Student: The target is deazaflavin-dependent nitroreductase, with this sequence: MSSSSHYIRTNPFDRALNGFIGWLARRGVSLLGTAELSVRGRKSGEWRRLPVNPLPYEGGPYLVSARGHSEWVRNMRAAGGGRLQVGRRVQEFTAVELPDEEKPVVLRTYLKKWGWEVGRFFGDVSADSTDEELLAAAPRHPVFRITVQR

The starting minibinder is: DEEEEELLEEFESFLKEVFRKFKEEPEFDKETKFAYAFFSFLYNLYLKNPRAALSLFIYLIHQ

Tutor: No experiments stand behind the structures or binding outcomes here; both are computed predictions.

Student: Does L7S improve binding to the target?

Tutor: Yes, it is predicted to, and this variant becomes the parent. In the binder's first helix, Leu7 touches the target's Leu32 and Trp116, while the smaller serine keeps only Leu32. Elsewhere, binder Glu3 and Glu10 reach target Lys113 and Leu31, and binder His62 hydrogen-bonds to target Asn53. Removing bulk may let the binder settle differently.

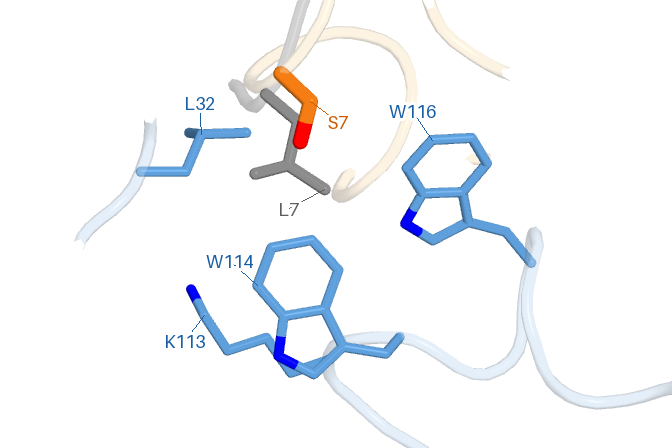
L7S near target Leu32, Lys113, Trp114 and Trp116, with the old side chain gray, the new one orange and target residues blue. Throughout, dashed lines are the polar contacts of just the one model drawn; some don't hold up in repeat predictions, and the text doesn't count them.

Student: How does S7N affect recognition of the target?

Tutor: Predicted recognition suffers, so Ser7 stays. Asparagine still meets target Leu32, but binder Asp1 and Glu4 lose target Trp116. As with leucine, the larger side chain may seat this end of the helix less well.

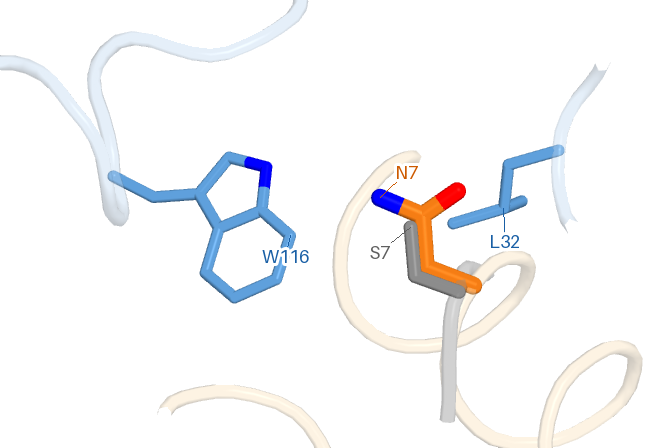
S7N with target Leu32 and Trp116.

Student: If F11A+K21R+E25A+E31Q were built, would it beat the parent?

Tutor: Probably not; it is predicted to fall far short, with no reliable placement on the target. In the parent, binder Phe11 rests against target Leu31, and binder Lys21 against target Trp23, Arg27 and Val29. Binder Glu25 and Glu31 form salt bridges with target Arg27 and Arg26. Removing an aromatic ring and both negative charges could be costly, but no one mutation can be blamed.

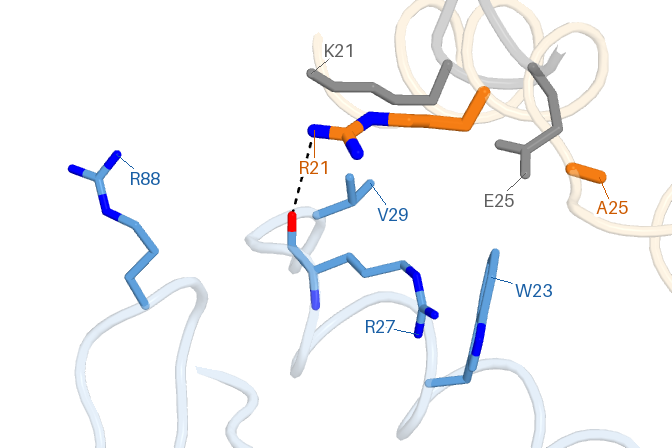
K21R and E25A with target Trp23, Arg27, Val29 and Arg88.

Student: Is E4A+E31M+F34H+I58V a stronger binder?

Tutor: No, it is predicted to be weaker. Binder Ala4 keeps target Trp116, and binder Val58 keeps target Trp114, Trp116 and Glu117. In the binder's second helix, however, Met31 gives up target Trp23 and the Arg26 salt bridge, and His34 leaves target Phe20. Those losses are plausible causes, though neither is isolated here.

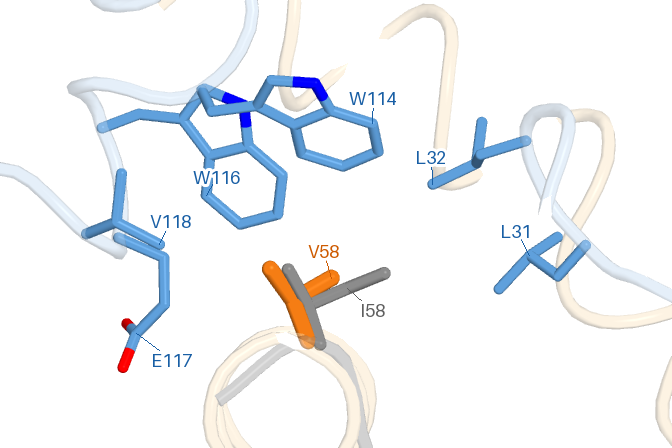
I58V with target Leu31, Leu32, Trp114, Trp116, Glu117 and Val118.

Student: T32L: keep or toss?

Tutor: Toss; predicted binding worsens. Binder Thr32, in the second helix, both touches target Trp23 and hydrogen-bonds to it. Leucine retains the touch but has no hydroxyl for the bond. Neighbouring binder Glu31 also loses target Trp23 and Arg26, suggesting that threonine helps position this stretch.

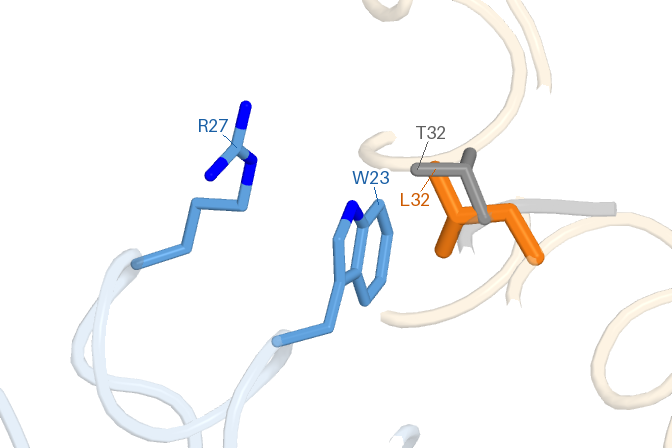
T32L with target Trp23 and Arg27.

Student: Relative to the parent, is E3R+E17S+F34Y+I58L tighter or looser?

Tutor: Much looser in the prediction, which finds no convincing bound arrangement. In the parent, binder Glu3, Glu17 and Phe34 meet target Lys113, Val29 and Phe20 respectively, while binder Ile58 sits against target Trp114, Trp116 and Glu117. Arginine beside Lys113 might be repelled, but the four effects cannot be separated.

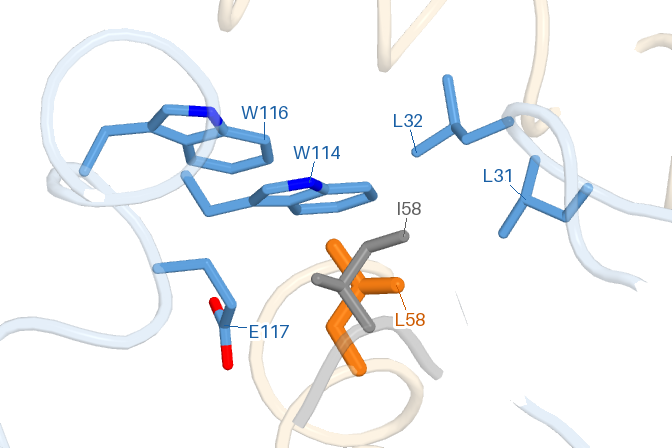
I58L with target Leu31, Leu32, Trp114, Trp116 and Glu117.

Student: Does I58L alone improve binding?

Tutor: No, it makes predicted binding worse. At this third-helix position, leucine keeps target Trp116 and Glu117 but trades Trp114 for Leu32. The two side chains are the same size, so shape probably matters: isoleucine branches nearer the backbone, which may suit the tryptophan pair.

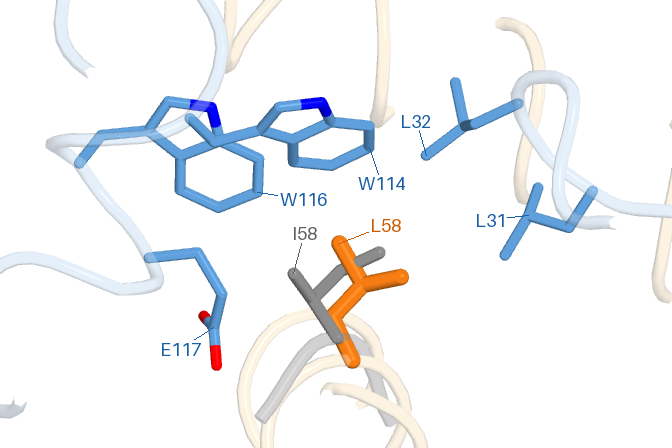
I58L with target Leu31, Leu32, Trp114, Trp116 and Glu117.

Student: What does E3Y+E31Q+F39L+L60F do to recognition?

Tutor: Recognition is expected to suffer. Binder Tyr3 adds target Lys112 to its Lys113 contact, binder Phe60 extends beyond target Leu17 to Phe13 and Asp14, and binder residue 39 switches from target Leu24 to Phe20. Binder Gln31, though, only grazes target Trp23 and Arg26. The lost salt bridge may outweigh the added contacts, but this combination cannot establish that.

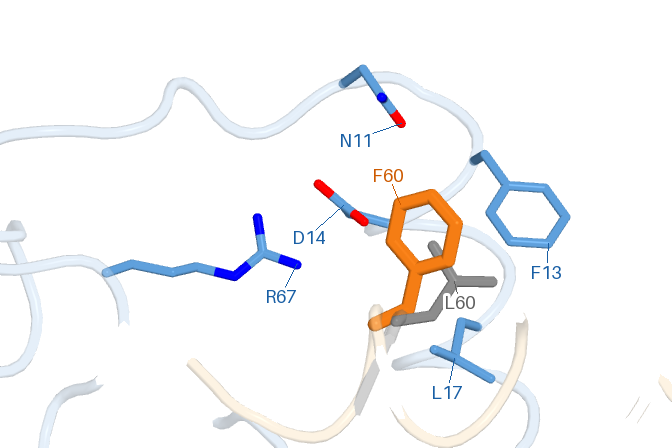
L60F with target Asn11, Phe13, Asp14, Leu17 and Arg67.

Student: Would F22W+F38Y+F39T+F57Y beat the parent?

Tutor: Probably not; it is predicted to do far worse, and its position on the target is uncertain. The parent's four phenylalanines cover a hydrophobic face of the target: Phe22 meets target Trp23, Phe38 target Leu17 and Phe20, Phe39 target Leu24, and Phe57 target Ile21 and Leu31. Extra bulk and three hydroxyls may fit that face poorly, though individual effects are unknown.

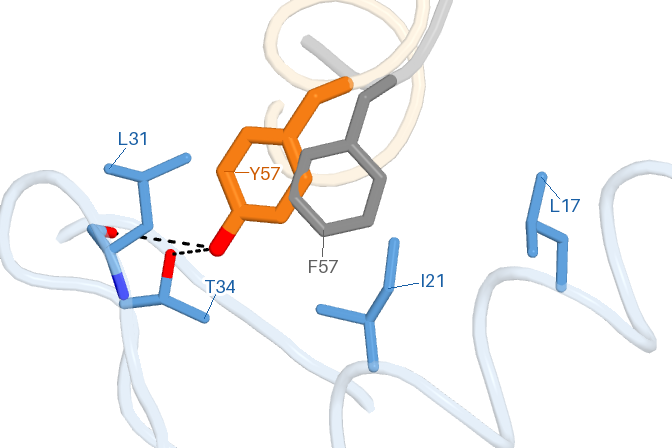
F57Y with target Leu17, Ile21, Leu31 and Thr34.

Student: Is F14T+I58V+Y59F+H62Q a stronger binder?

Tutor: Yes, much stronger by prediction, and it becomes the parent. Near the binder's C-terminus, Gln62 keeps histidine's hydrogen bonds to target Asn53 and Arg67 and adds one to Tyr110. Binder Phe59 retains target Glu117, Arg120 and Phe121 without the hydroxyl, and binder Val58 retains both tryptophans. In the first helix, Thr14 keeps target Leu31 but gives up Leu24, Val29 and Ser30, while binder Phe11 and Val18 gain target Leu32 and Phe20. The new bond and the repacking may both help, but the credit belongs to the set.

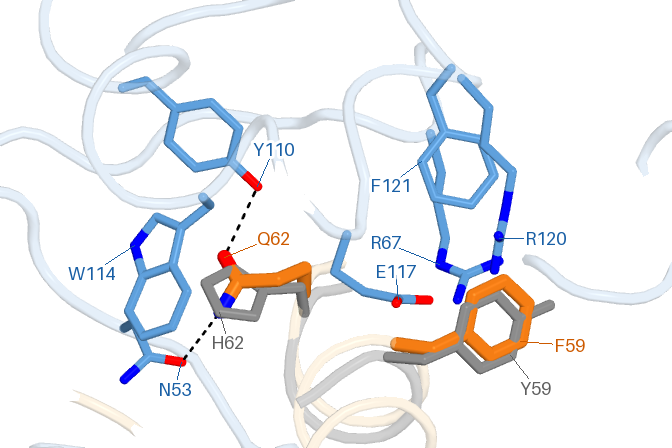
H62Q and Y59F with target Asn53, Arg67, Tyr110, Trp114, Glu117, Arg120 and Phe121.

Student: Should F34D be kept or tossed?

Tutor: Either, since predicted binding is about the same; the parent keeps Phe34. In this parent, the ring has left target Phe20 and lies against Arg15, whereas aspartate just brushes target Ala16. The ring's contact apparently contributes little.

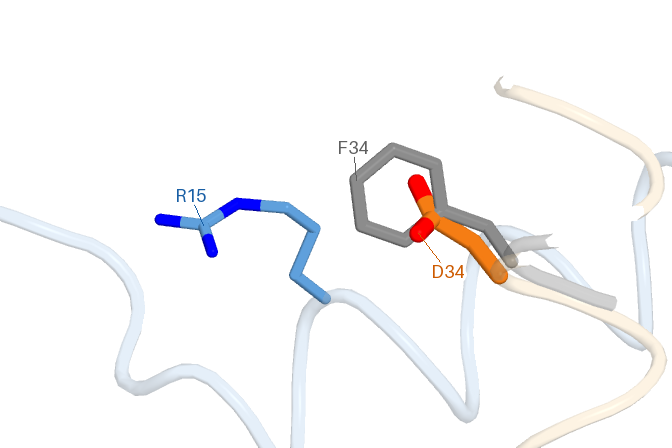
F34D with target Arg15.

Student: Is A35G tighter or looser than the parent?

Tutor: Far looser, according to the prediction. Binder Ala35 nestles against target Phe20 and Trp23, while glycine makes only faint contact nearby. Binder Glu31 also loses its salt bridge, and binder Thr32 its hydrogen bond to target Trp23. The methyl group probably fills a snug space, and glycine may also loosen the second helix.

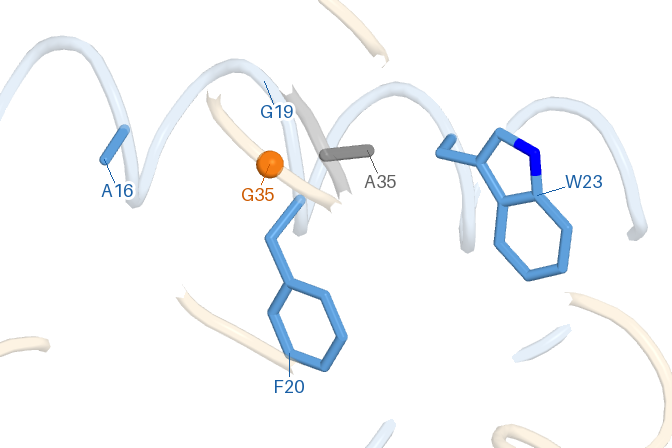
A35G with target Ala16, Gly19, Phe20 and Trp23.

Student: Does E4K improve binding?

Tutor: No, it is predicted to be roughly neutral, so Glu4 stays. Both side chains lie against target Trp116 from the start of the binder's first helix. Since reversing the charge changes little, the contact may depend mainly on their carbon chains.

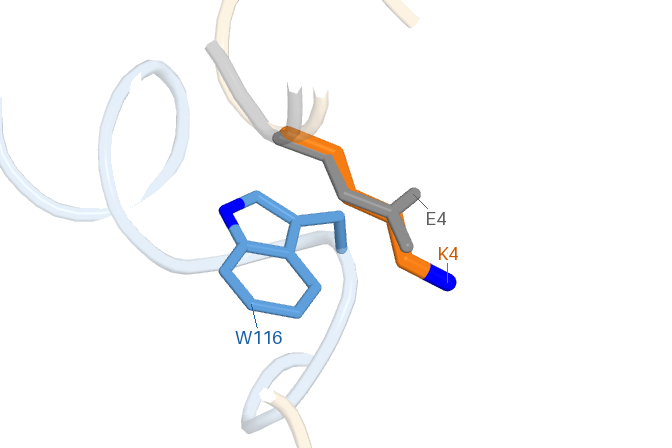
E4K with target Trp116.

Student: Could you help me understand the effect of L42D on recognition?

Tutor: Predicted recognition suffers badly, and no dependable complex emerges. Binder Leu42 only skims target Phe20 and Leu31, so direct contacts hardly explain it. A charge in these hydrophobic surroundings may be costly to bury or may disrupt the binder's own core.

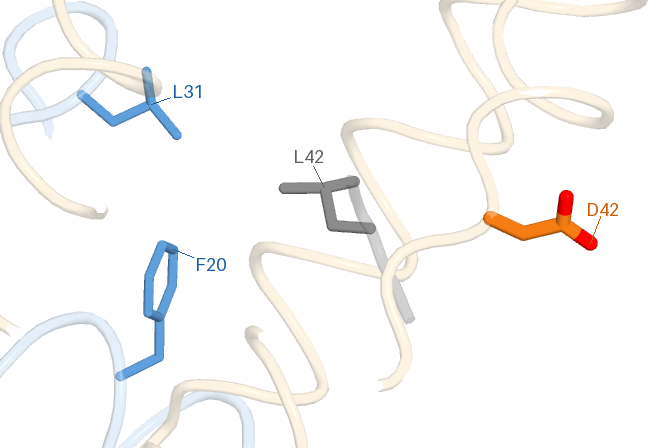
L42D laid onto the parent's pose, with target Phe20 and Leu31.

Student: Assuming E31Q were built on its own, would it beat the parent?

Tutor: Probably not; it is expected to fall far short, with no trustworthy docked position. Binder Glu31 leans on target Trp23 and forms a salt bridge with Arg26. Glutamine has nearly the same shape but no charge, which points to the charge as important. That fits the earlier setbacks involving this position.

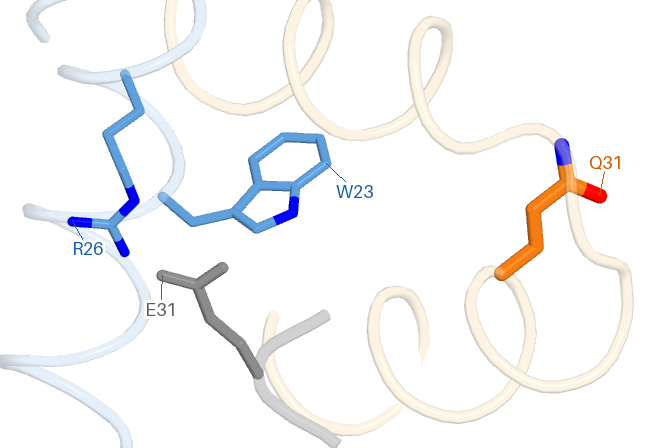
E31Q laid onto the parent's pose, with target Trp23 and Arg26.

Student: Is Y43L a stronger binder?

Tutor: No, it is predicted to bind about as well, so Tyr43 stays. Neither residue at this second-helix position makes lasting contact with the target. Binder Glu17 regains target Val29, with no evident benefit.

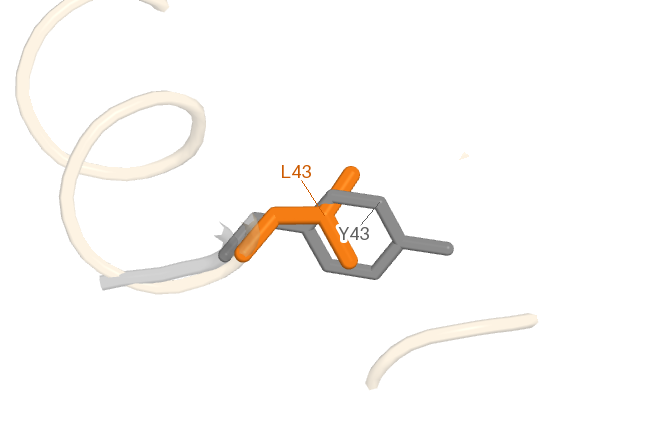
Y43L, with no target residue close enough to be drawn.

Student: Which design comes out best overall?

Tutor: The one carrying L7S+F14T+I58V+Y59F+H62Q, predicted to bind far better than the start and with a confidently modelled interface: DEEEEESLEEFESTLKEVFRKFKEEPEFDKETKFAYAFFSFLYNLYLKNPRAALSLFVFLIQQ

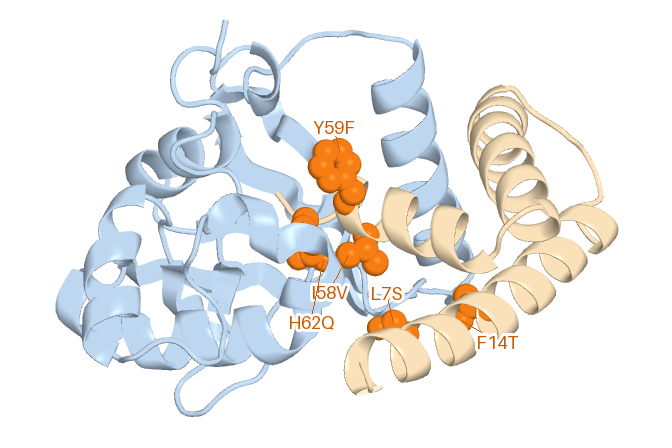
The final complex, with the target pale blue, the binder pale orange and side chains that differ from the start as orange spheres.

Student: So what does this target want from a binder?

Tutor: The predictions favor hydrophobic cover for the target's face around Phe20, Trp23 and Leu31, supplied by binder Phe11, Phe22, Phe38, Phe39 and Phe57, although these were changed only in groups. Single mutations give firmer support for a negative charge at binder position 31 to meet target Arg26, a hydrogen-bonding threonine at 32 for target Trp23, and alanine's methyl at 35.

Around target Trp114 and Trp116, they favor a side chain branched near the backbone at binder position 58, and a small serine at 7 beside target Leu32. Binder Thr14, Val58, Phe59 and Gln62 are favored as a set, with the glutamine bonding to target Asn53, Arg67 and Tyr110. Binder positions 4, 34 and 43 tolerate the single changes tried.

The predictions argue against neutralizing binder Glu31, placing leucine at 32 or 58, putting glycine at 35, or introducing aspartate at 42, where leucine matters despite its slight contact with the target.